Student: What surface does this minibinder cover on its target, an Lrp/AsnC family transcriptional regulator from Candidatus Bathyarchaeota archaeon?

The target sequence is MNIDTLDKKILNFLQKDARISFVKIAKQLGVSEGTVHLRVKKLIEEGVIKGFYTILDPEKIGLPIRAFIGLQADPSLYESILKKLSEINGVCGIYDVTGEFSALIDVKVGDKVELTRVIDQVGAIPGVKNTVTMLVLRVLKEDFGVTIR

The 72-residue starting binder is GLRQWEAHERRAEERYQRLALRVDAAGDDAAYAQAFDDFFAELRAAKRRYGVPDDDDDTMGYLYSYYEFKNQ

The two are predicted to dock like this:
Amino acid sequence: MNIDTLDKKILNFLQKDARISFVKIAKQLGVSEGTVHLRVKKLIEEGVIKGFYTILDPEKIGLPIRAFIGLQADPSLYESILKKLSEINGVCGIYDVTGEFSALIDVKVGDKVELTRVIDQVGAIPGVKNTVTMLVLRVLKEDFGVTIR
Amino acid sequence: GLRQWEAHERRAEERYQRLALRVDAAGDDAAYAQAFDDFFAELRAAKRRYGVPDDDDDTMGYLYSYYEFKNQ
């Protein structure tokens, strides 16, 4: 559903600090707390706000290896492949993409042994034809917020 | 004190859930906003009554708990 100017302002406050109180938002925007509460409730119900999560630095919690694995898949088995990919430990993102790959998967693991396990598990899925592993050497930028127009 | 506030907070979550259910059905945005203004004003008054710091309420926590309750 369309979001209006007040909704956008509320979302911007929440993207900067999801723990900010509705009192502070209401004061900044010149509306009542109840108005902010109503708008946030509707944004959650409509799926605009999908949830609240803590963002972690994987390196500092023992997951210093980041990789993207591109795979090519037999189209007739693609849905079963996607389901099996979602079950692999270490896979934190699965993207249905255009281009030379059928899917791109985001992997965070603790060491080379774990990375090899993930590569082997992906390659062993029936219907996976080829894989290309792209080891991430550095993460230079990774934003979890978005610019709201 | 803290024990009275904790008891009040548990009851407040139940009151929030009932209020949210009712206002989902009503569709009157102005009455809805007023109802939650009153709810949070009372919550702050209880904090003062029991000597609990007036740190901002975890108002998102109430919303999140309501959606978990509703989806069970």

Tutor: It covers a mostly helical patch, where hydrophobic side chains and a histidine lie among lysines and glutamates. All structures and binding outcomes here are computed predictions, with no measurements behind them.

Student: Binder Thr59, in helix 3, rests against target Phe22. Would the Thr59Met mutant be preferred over the start?

Tutor: Yes, it is predicted to bind better and becomes the best design so far. Methionine keeps the Phe22 contact and also reaches target Glu33, so its longer side chain probably covers more surface.

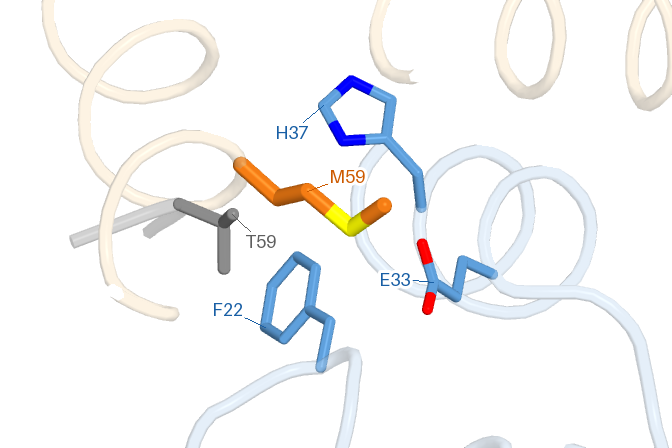
Thr59Met beside target Phe22, Glu33 and His37, with the old side chain gray, the new one orange and target residues blue. The close-ups each come from a single predicted structure, whose polar contacts are dashed; the discussion ignores those that don't recur across predictions.

Student: Binder Tyr64, also in helix 3, has no consistent target contact. Would Tyr64Leu be worth keeping?

Tutor: Yes, modelled binding improves, and it carries forward. Leucine meets target Phe52, suggesting that a compact hydrophobic group fits beside that ring more easily than tyrosine does.

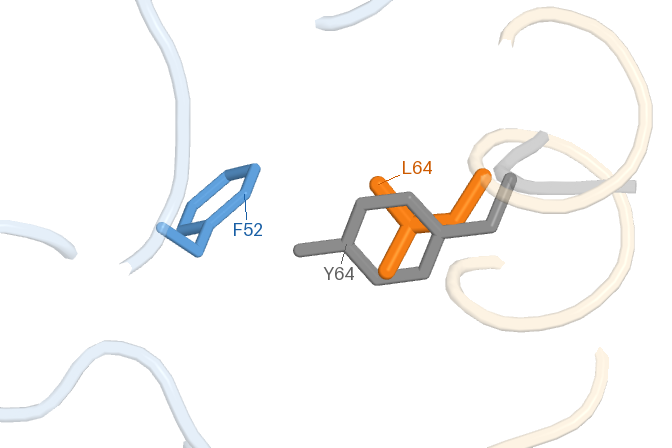
Tyr64Leu beside target Phe52.

Student: Do Tyr16Phe, Tyr32Leu, Asp37Thr and Glu68Arg together gain affinity? Binder Tyr16 hydrogen-bonds to target His37, Tyr32 grazes target Leu38, Asp37 hydrogen-bonds to target Ser32 and the Gly34 backbone, and Glu68 has no regular partner.

Tutor: No, predicted affinity falls sharply, and the mutant has no reliable placement. Losing the tyrosine hydroxyl and aspartate carboxylate may matter, but no single substitution can be blamed.

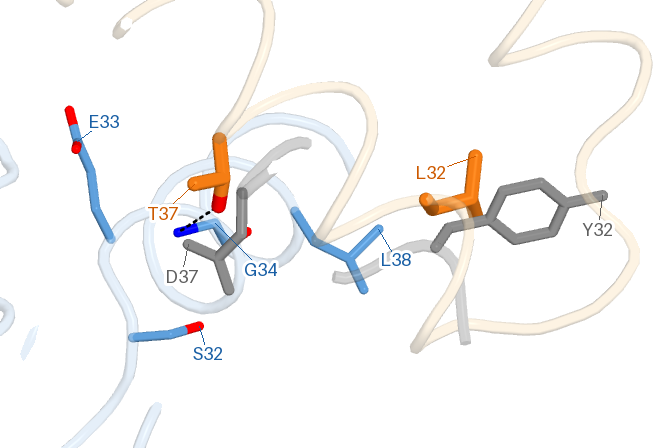
Asp37Thr and Tyr32Leu with target Ser32, Glu33, Gly34 and Leu38.

Student: In helix 2, binder Phe40 lies against target His37. Would Phe40Met beat the best design so far?

Tutor: No, it is predicted to bind worse. Methionine only brushes target Glu33, and binder Tyr16 also stops packing against His37. The histidine may benefit from aromatic neighbours in this setting.

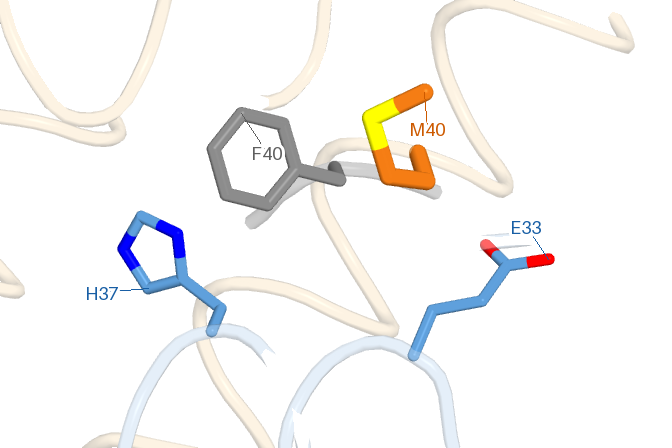
Phe40Met with target Glu33 and His37.

Student: Binder Asp29 grazes target Leu38, Ala33 touches target Thr35, Asp37 bonds to target Ser32 and Gly34, and Met60 contacts target Phe22 and Phe52. Would Asp29Tyr, Ala33Ser, Asp37His and Met60Trp be worth adopting together?

Tutor: No, computed binding declines greatly, and no dependable arrangement emerges. Three substitutions add bulky rings, so crowding is one possible cause.

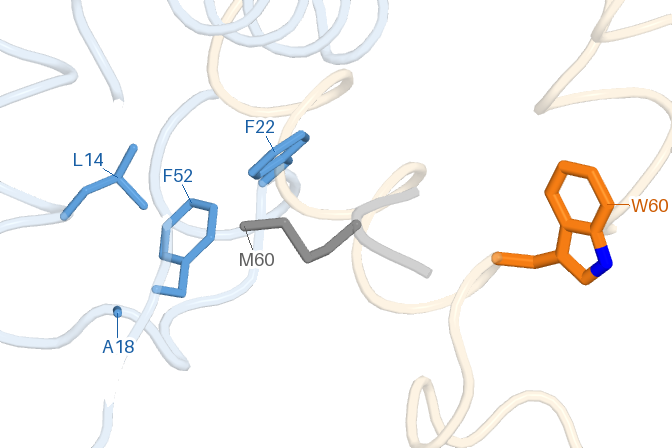
Met60Trp laid onto the earlier design's pose, with target Leu14, Ala18, Phe22 and Phe52.

Student: Is there an affinity gain from Tyr16Phe, Met59Asp, Met60Tyr and Tyr67Phe? Binder Tyr16 bonds to target His37, and the methionines cover target Phe22, Glu33 and Phe52. Tyr67, in helix 3, touches target Ile44 and hydrogen-bonds to Lys41 and Glu45.

Tutor: No, predicted affinity is much lower, and the binder shifts. Phe16 loses the histidine, Asp59 meets target Ser21, Tyr60 skims target Ala18 through Ile20, and Phe67 retains only Ile44. Uncovering the target's phenylalanines while losing hydrogen bonds probably contributes.

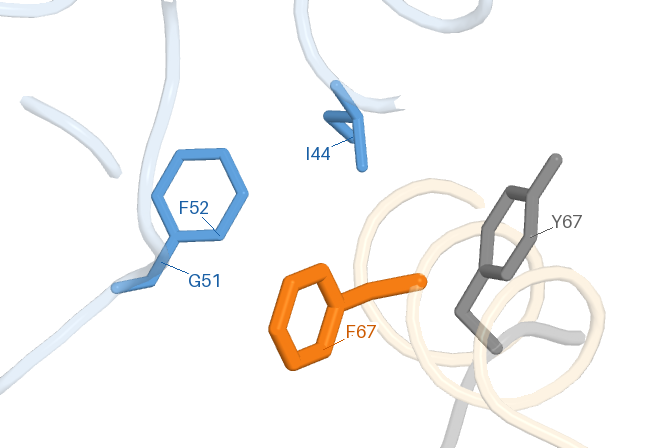
Tyr67Phe with target Ile44, Gly51 and Phe52, the old binder laid onto the new pose.

Student: Would a mutant with Ala33Val, Phe40Met, Met59Thr and Tyr67Leu be preferred? Binder Ala33 touches target Thr35, Phe40 target His37, Met59 target Phe22 and Glu33, and Tyr67 target Lys41, Ile44 and Glu45.

Tutor: Yes, it is predicted to bind far better, and all four carry forward. Val33 fits against target Gly34, Thr35 and Leu38, while Leu67 lies on target Ile44 and Glu45. Thr59 touches target Phe22 and hydrogen-bonds to its backbone, and Met40 makes only glancing contacts. Binder Tyr32 gains a hydrogen bond to target His37, and binder Asp29 replaces Asp28 in a salt bridge to target Lys42.

Closer aliphatic packing may explain the gain, though the credit cannot be divided. The set includes Phe40Met, unfavorable alone, and reverses the favorable Thr59Met, so those effects either depend on context or are outweighed.

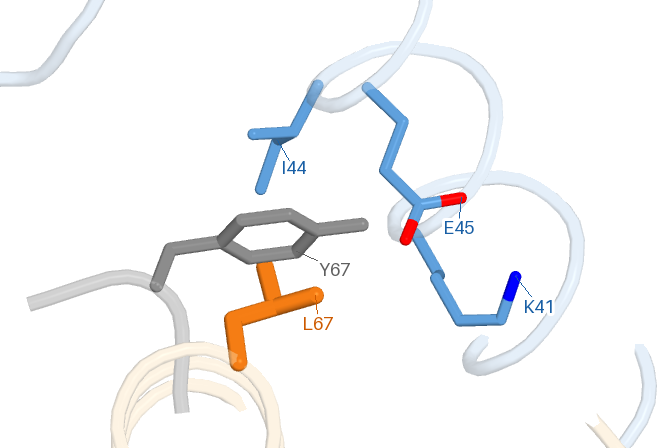
Tyr67Leu with target Lys41, Ile44 and Glu45.

Student: Binder Val33 and Phe36 now cover the target helix between Glu33 and Leu38, Arg44 forms a salt bridge with target Glu33, and Thr59 holds target Phe22. Would Val33Gln, Phe36Gln, Arg44Asp and Thr59Asn be worth keeping?

Tutor: No, expected binding drops steeply, leaving the binder's position uncertain. Plausibly, polar amides suit this surface poorly and Asp44 repels the glutamate that arginine attracts, but these effects are not separated.

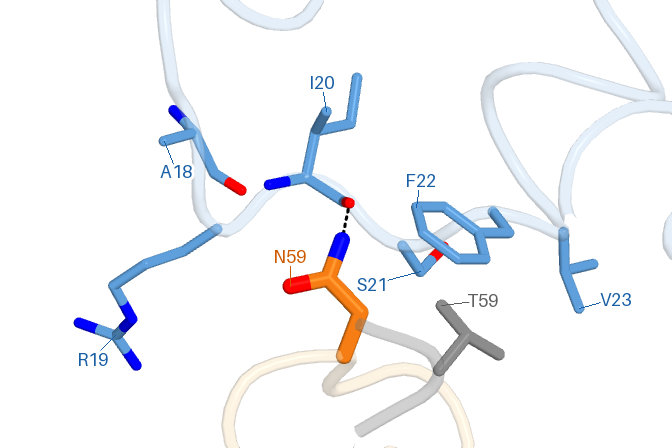
Thr59Asn with target Ala18 through Val23.

Student: Do Asp24Gln, Val33Ile, Phe36Tyr and Asp37His raise affinity? Binder Asp24, in helix 1, pairs with target Lys41, while the other three line the target from Ser32 to Leu38.

Tutor: No, modelled affinity is far lower, with no trustworthy complex to inspect. Three larger side chains may overfill the close approach to target Gly34, and glutamine cannot form the salt bridge.

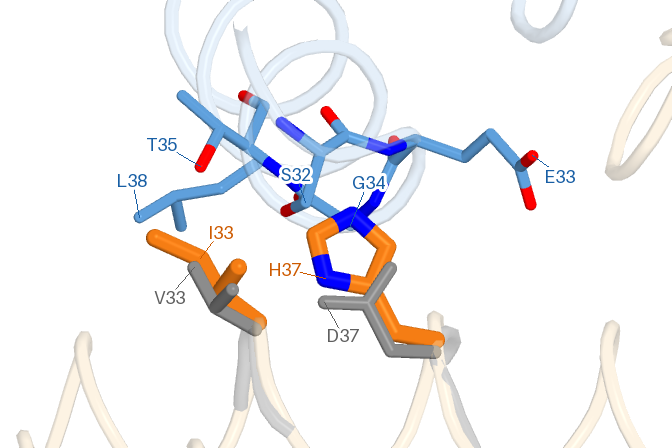
Val33Ile and Asp37His laid onto the earlier design's pose, with target Ser32 through Thr35 and Leu38.

Student: Binder Tyr16, in helix 1, hydrogen-bonds to target His37. Would Tyr16Gln engage the target better?

Tutor: No, the best design so far is predicted to bind far better. Glutamine finds no lasting contact, binder Asp24 loses its salt bridge, and binder Asp37 loses its bond to the target Glu33 backbone. Although glutamine can hydrogen-bond, it probably lacks the reach and rigidity needed here.

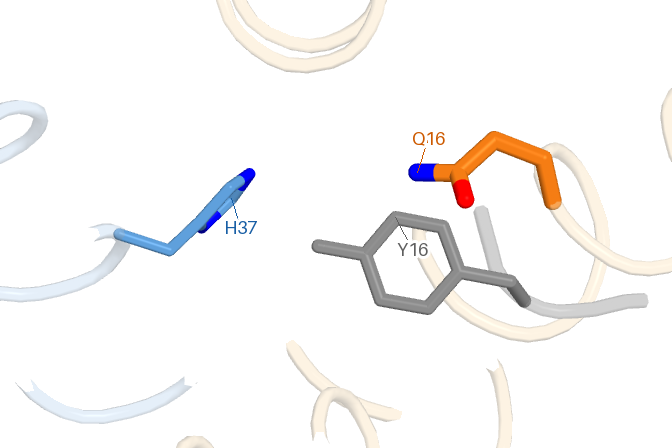
Tyr16Gln beside target His37.

Student: Binder Phe36, in helix 2, covers target Glu33, Gly34 and His37. Would Phe36Ser be worth adopting?

Tutor: Not especially; predicted binding barely changes, so phenylalanine stays. Serine still touches His37 and adds a hydrogen bond to it, which may compensate for the lost ring.

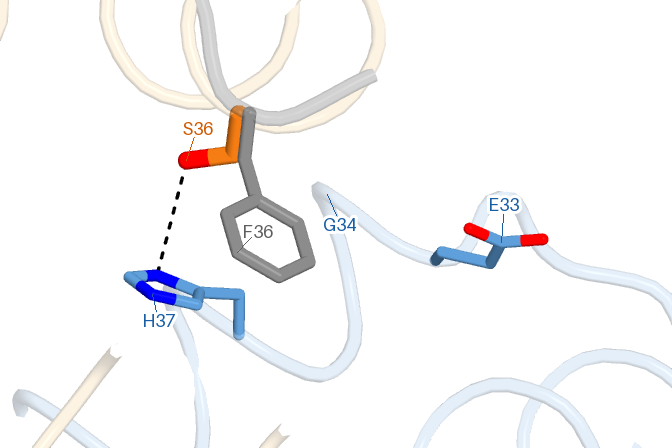
Phe36Ser with target Glu33, Gly34 and His37.

Student: Binder Leu63, in helix 3, sits among target Phe22, His37, Val40 and Lys41. Is Leu63Phe a gain-of-affinity substitution?

Tutor: No, it reduces computed affinity. The ring keeps those partners and adds target Ile44, but binder Met60 loses target Leu14, Val40 and Phe52. Extra bulk at one position seems to spoil its neighbour's packing.

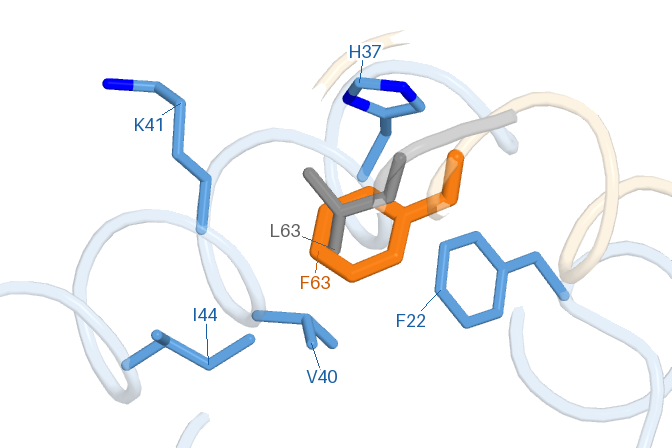
Leu63Phe with target Phe22, His37, Val40, Lys41 and Ile44.

Student: Binder Asp24 and Asp29 pair with target Lys41 and Lys42, Phe36 covers target Glu33, Gly34 and His37, and Leu67 meets target Ile44 and Glu45. Would Asp24Asn, Asp29Asn, Phe36Val and Leu67Phe together be preferred?

Tutor: No, that mutant is predicted to bind worse. Both salt bridges become hydrogen bonds, Val36 loses Glu33, and Phe67 adds Lys41. Weaker attraction to the lysines is a reasonable guess, though the hydrophobic substitutions could also contribute.

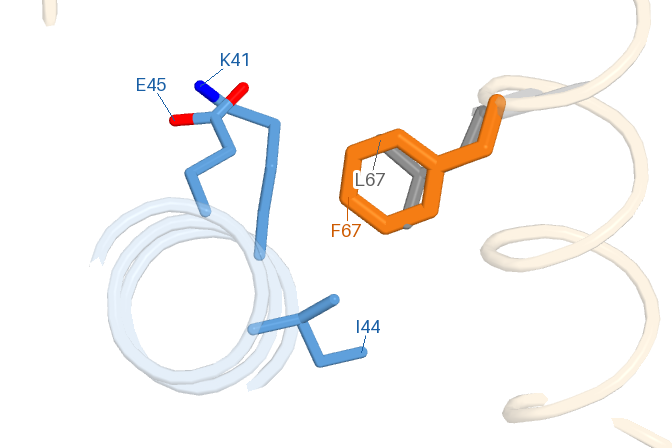
Leu67Phe with target Lys41, Ile44 and Glu45.

Student: Returning to binder Leu63, amid target Phe22, His37, Val40 and Lys41, would Leu63Ile be worth keeping?

Tutor: No, modelled binding declines. Isoleucine touches the same residues, so its own contacts do not explain this. Branching nearer the backbone might alter how the binder sits, since binder Asp37 loses its bond to the target Glu33 backbone.

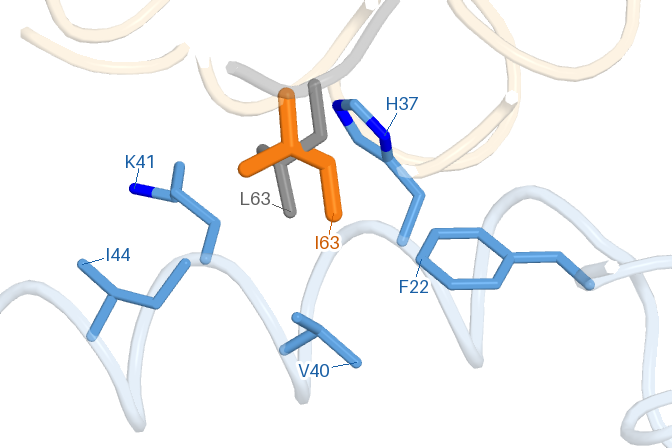
Leu63Ile with target Phe22, His37, Val40, Lys41 and Ile44.

Student: Does affinity rise with Phe36Ser, Asp37His, Thr59Ile and Leu63Tyr? Binder Phe36 and Asp37 both meet target Glu33 and Gly34, while Thr59 and Leu63 share target Phe22.

Tutor: No, predicted affinity falls greatly, and the binder cannot be placed with confidence. Phe36Ser is tolerated alone, so suspicion falls on the others or the combination, particularly losing Asp37 and enlarging Leu63.

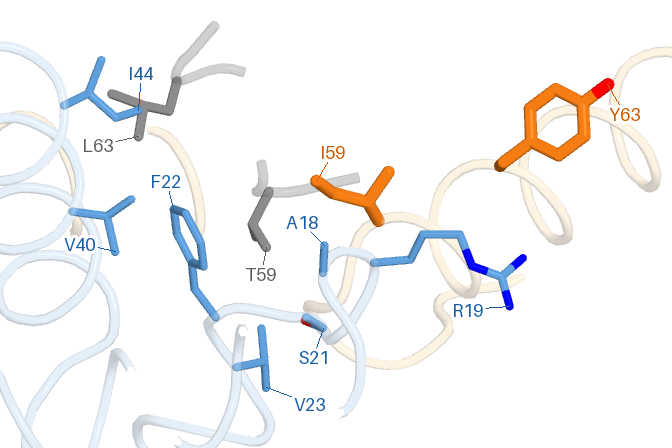
Leu63Tyr and Thr59Ile laid onto the earlier design's pose, with target residues including Phe22, Val40 and Ile44.

Student: Binder Glu13 and the loop residue Asp56 lack steady partners, Met40 brushes target Val23 and Glu33, and Thr59 bonds to target Phe22. Would Glu13Met, Met40Asp, Asp56Glu and Thr59Gly beat the best design so far?

Tutor: No, expected binding is weaker. Met13 stays out of contact, Glu56 skims target Ser21, and Gly59 grazes target Phe22 and His37. Binder Asp40 and Asp57 both lie near target Glu33, suggesting charge repulsion.

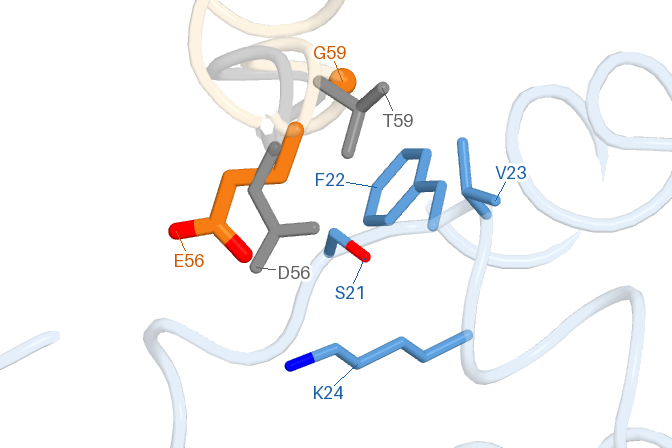
Thr59Gly and Asp56Glu with target Ser21 through Lys24.

Student: Binder Tyr32, in helix 2, hydrogen-bonds to target His37 and lies against it, Leu38 and Lys41. Would Tyr32Leu be worth adopting?

Tutor: Not especially; computed binding is about the same, and tyrosine stays. Leucine keeps only Lys41, while binder Phe36 gains target Phe22. The tyrosine's hydrogen bond appears dispensable.

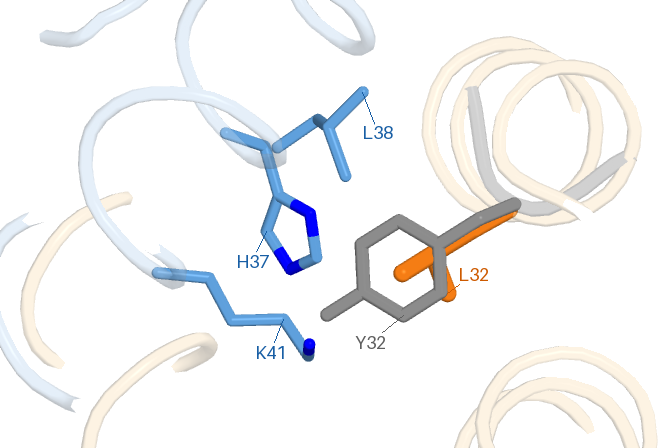
Tyr32Leu with target His37, Leu38 and Lys41.

Student: At that same tyrosine, beside target His37, Leu38 and Lys41, is Tyr32Asn a gain-of-affinity substitution?

Tutor: No, it greatly reduces predicted affinity. Asparagine touches only Leu38, and contacts rearrange elsewhere, with binder Thr59 losing its hydrogen bond. Since leucine is tolerated, this position probably needs hydrophobic bulk.

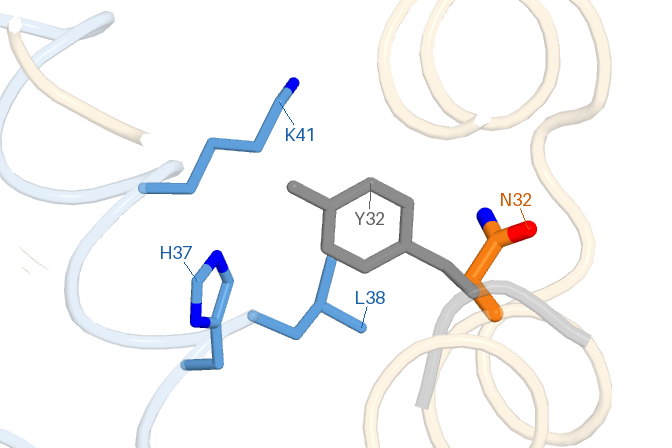
Tyr32Asn with target His37, Leu38 and Lys41.

Student: Binder Thr59 touches target Phe22 and bonds to its backbone. Would Thr59Gly alone be preferred?

Tutor: No; neither is predicted to bind better, so threonine stays. Glycine only skims target Phe22 and His37, implying that threonine's contacts add little. Binder Asp57 again approaches target Glu33, which makes Met40Asp a likelier, though unproven, cause of the decline in the earlier glycine-containing mutant.

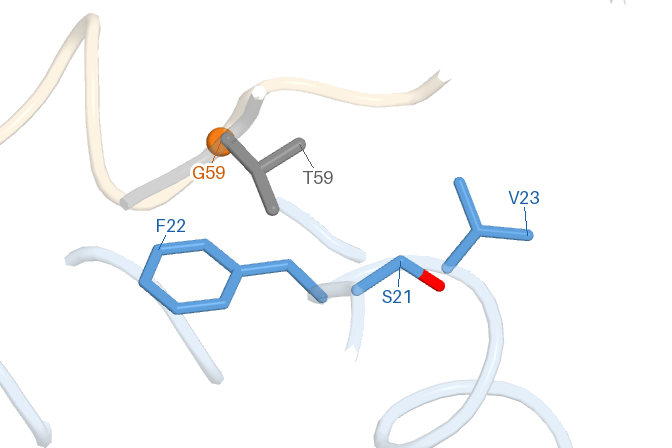
Thr59Gly with target Ser21, Phe22 and Val23.

Student: Which design is best overall?

Tutor: The one carrying Ala33Val, Phe40Met, Tyr64Leu and Tyr67Leu, with the starting threonine at position 59. It is predicted to bind far better than the start, through a confidently modelled interface.

Its sequence is GLRQWEAHERRAEERYQRLALRVDAAGDDAAYVQAFDDFMAELRAAKRRYGVPDDDDDTMGYLLSYLEFKNQ

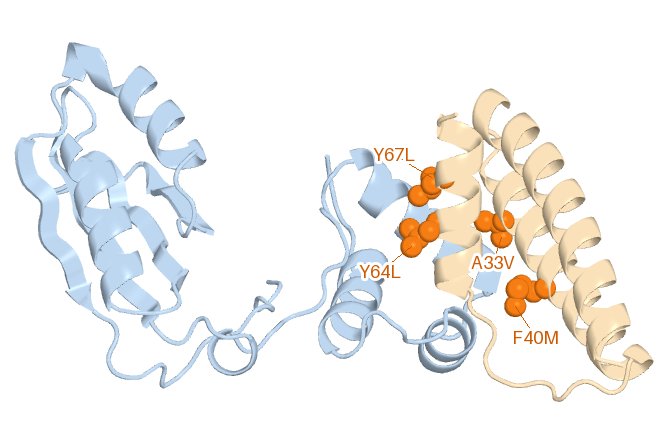
The final complex, with the target pale blue, the binder pale orange and side chains that differ from the start as orange spheres.

Student: What does this target want from a binder?

Tutor: The predictions favor a closely fitted hydrophobic centre with polar contacts around it. Single substitutions make the clearest case for binder Tyr16 reaching target His37, tyrosine or leucine at position 32, Leu63 against target Phe22 and Val40, and leucine over tyrosine at 64. Binder positions 36 and 59 tolerate serine and glycine, respectively.

Combined substitutions give less certain support for binder Val33, Met60 and Leu67 as packing residues, Asp24 and Asp29 facing the target's lysines, and Arg44 facing target Glu33. Binder Asp37, bonding to target Ser32 and the adjoining backbone, also looks valuable: every mutant replacing it is predicted far worse, though none replaces it alone.

The predictions argue against glutamine at binder position 16, asparagine at 32, a ring or isoleucine at 63, and, more tentatively, extra negative charge near target Glu33.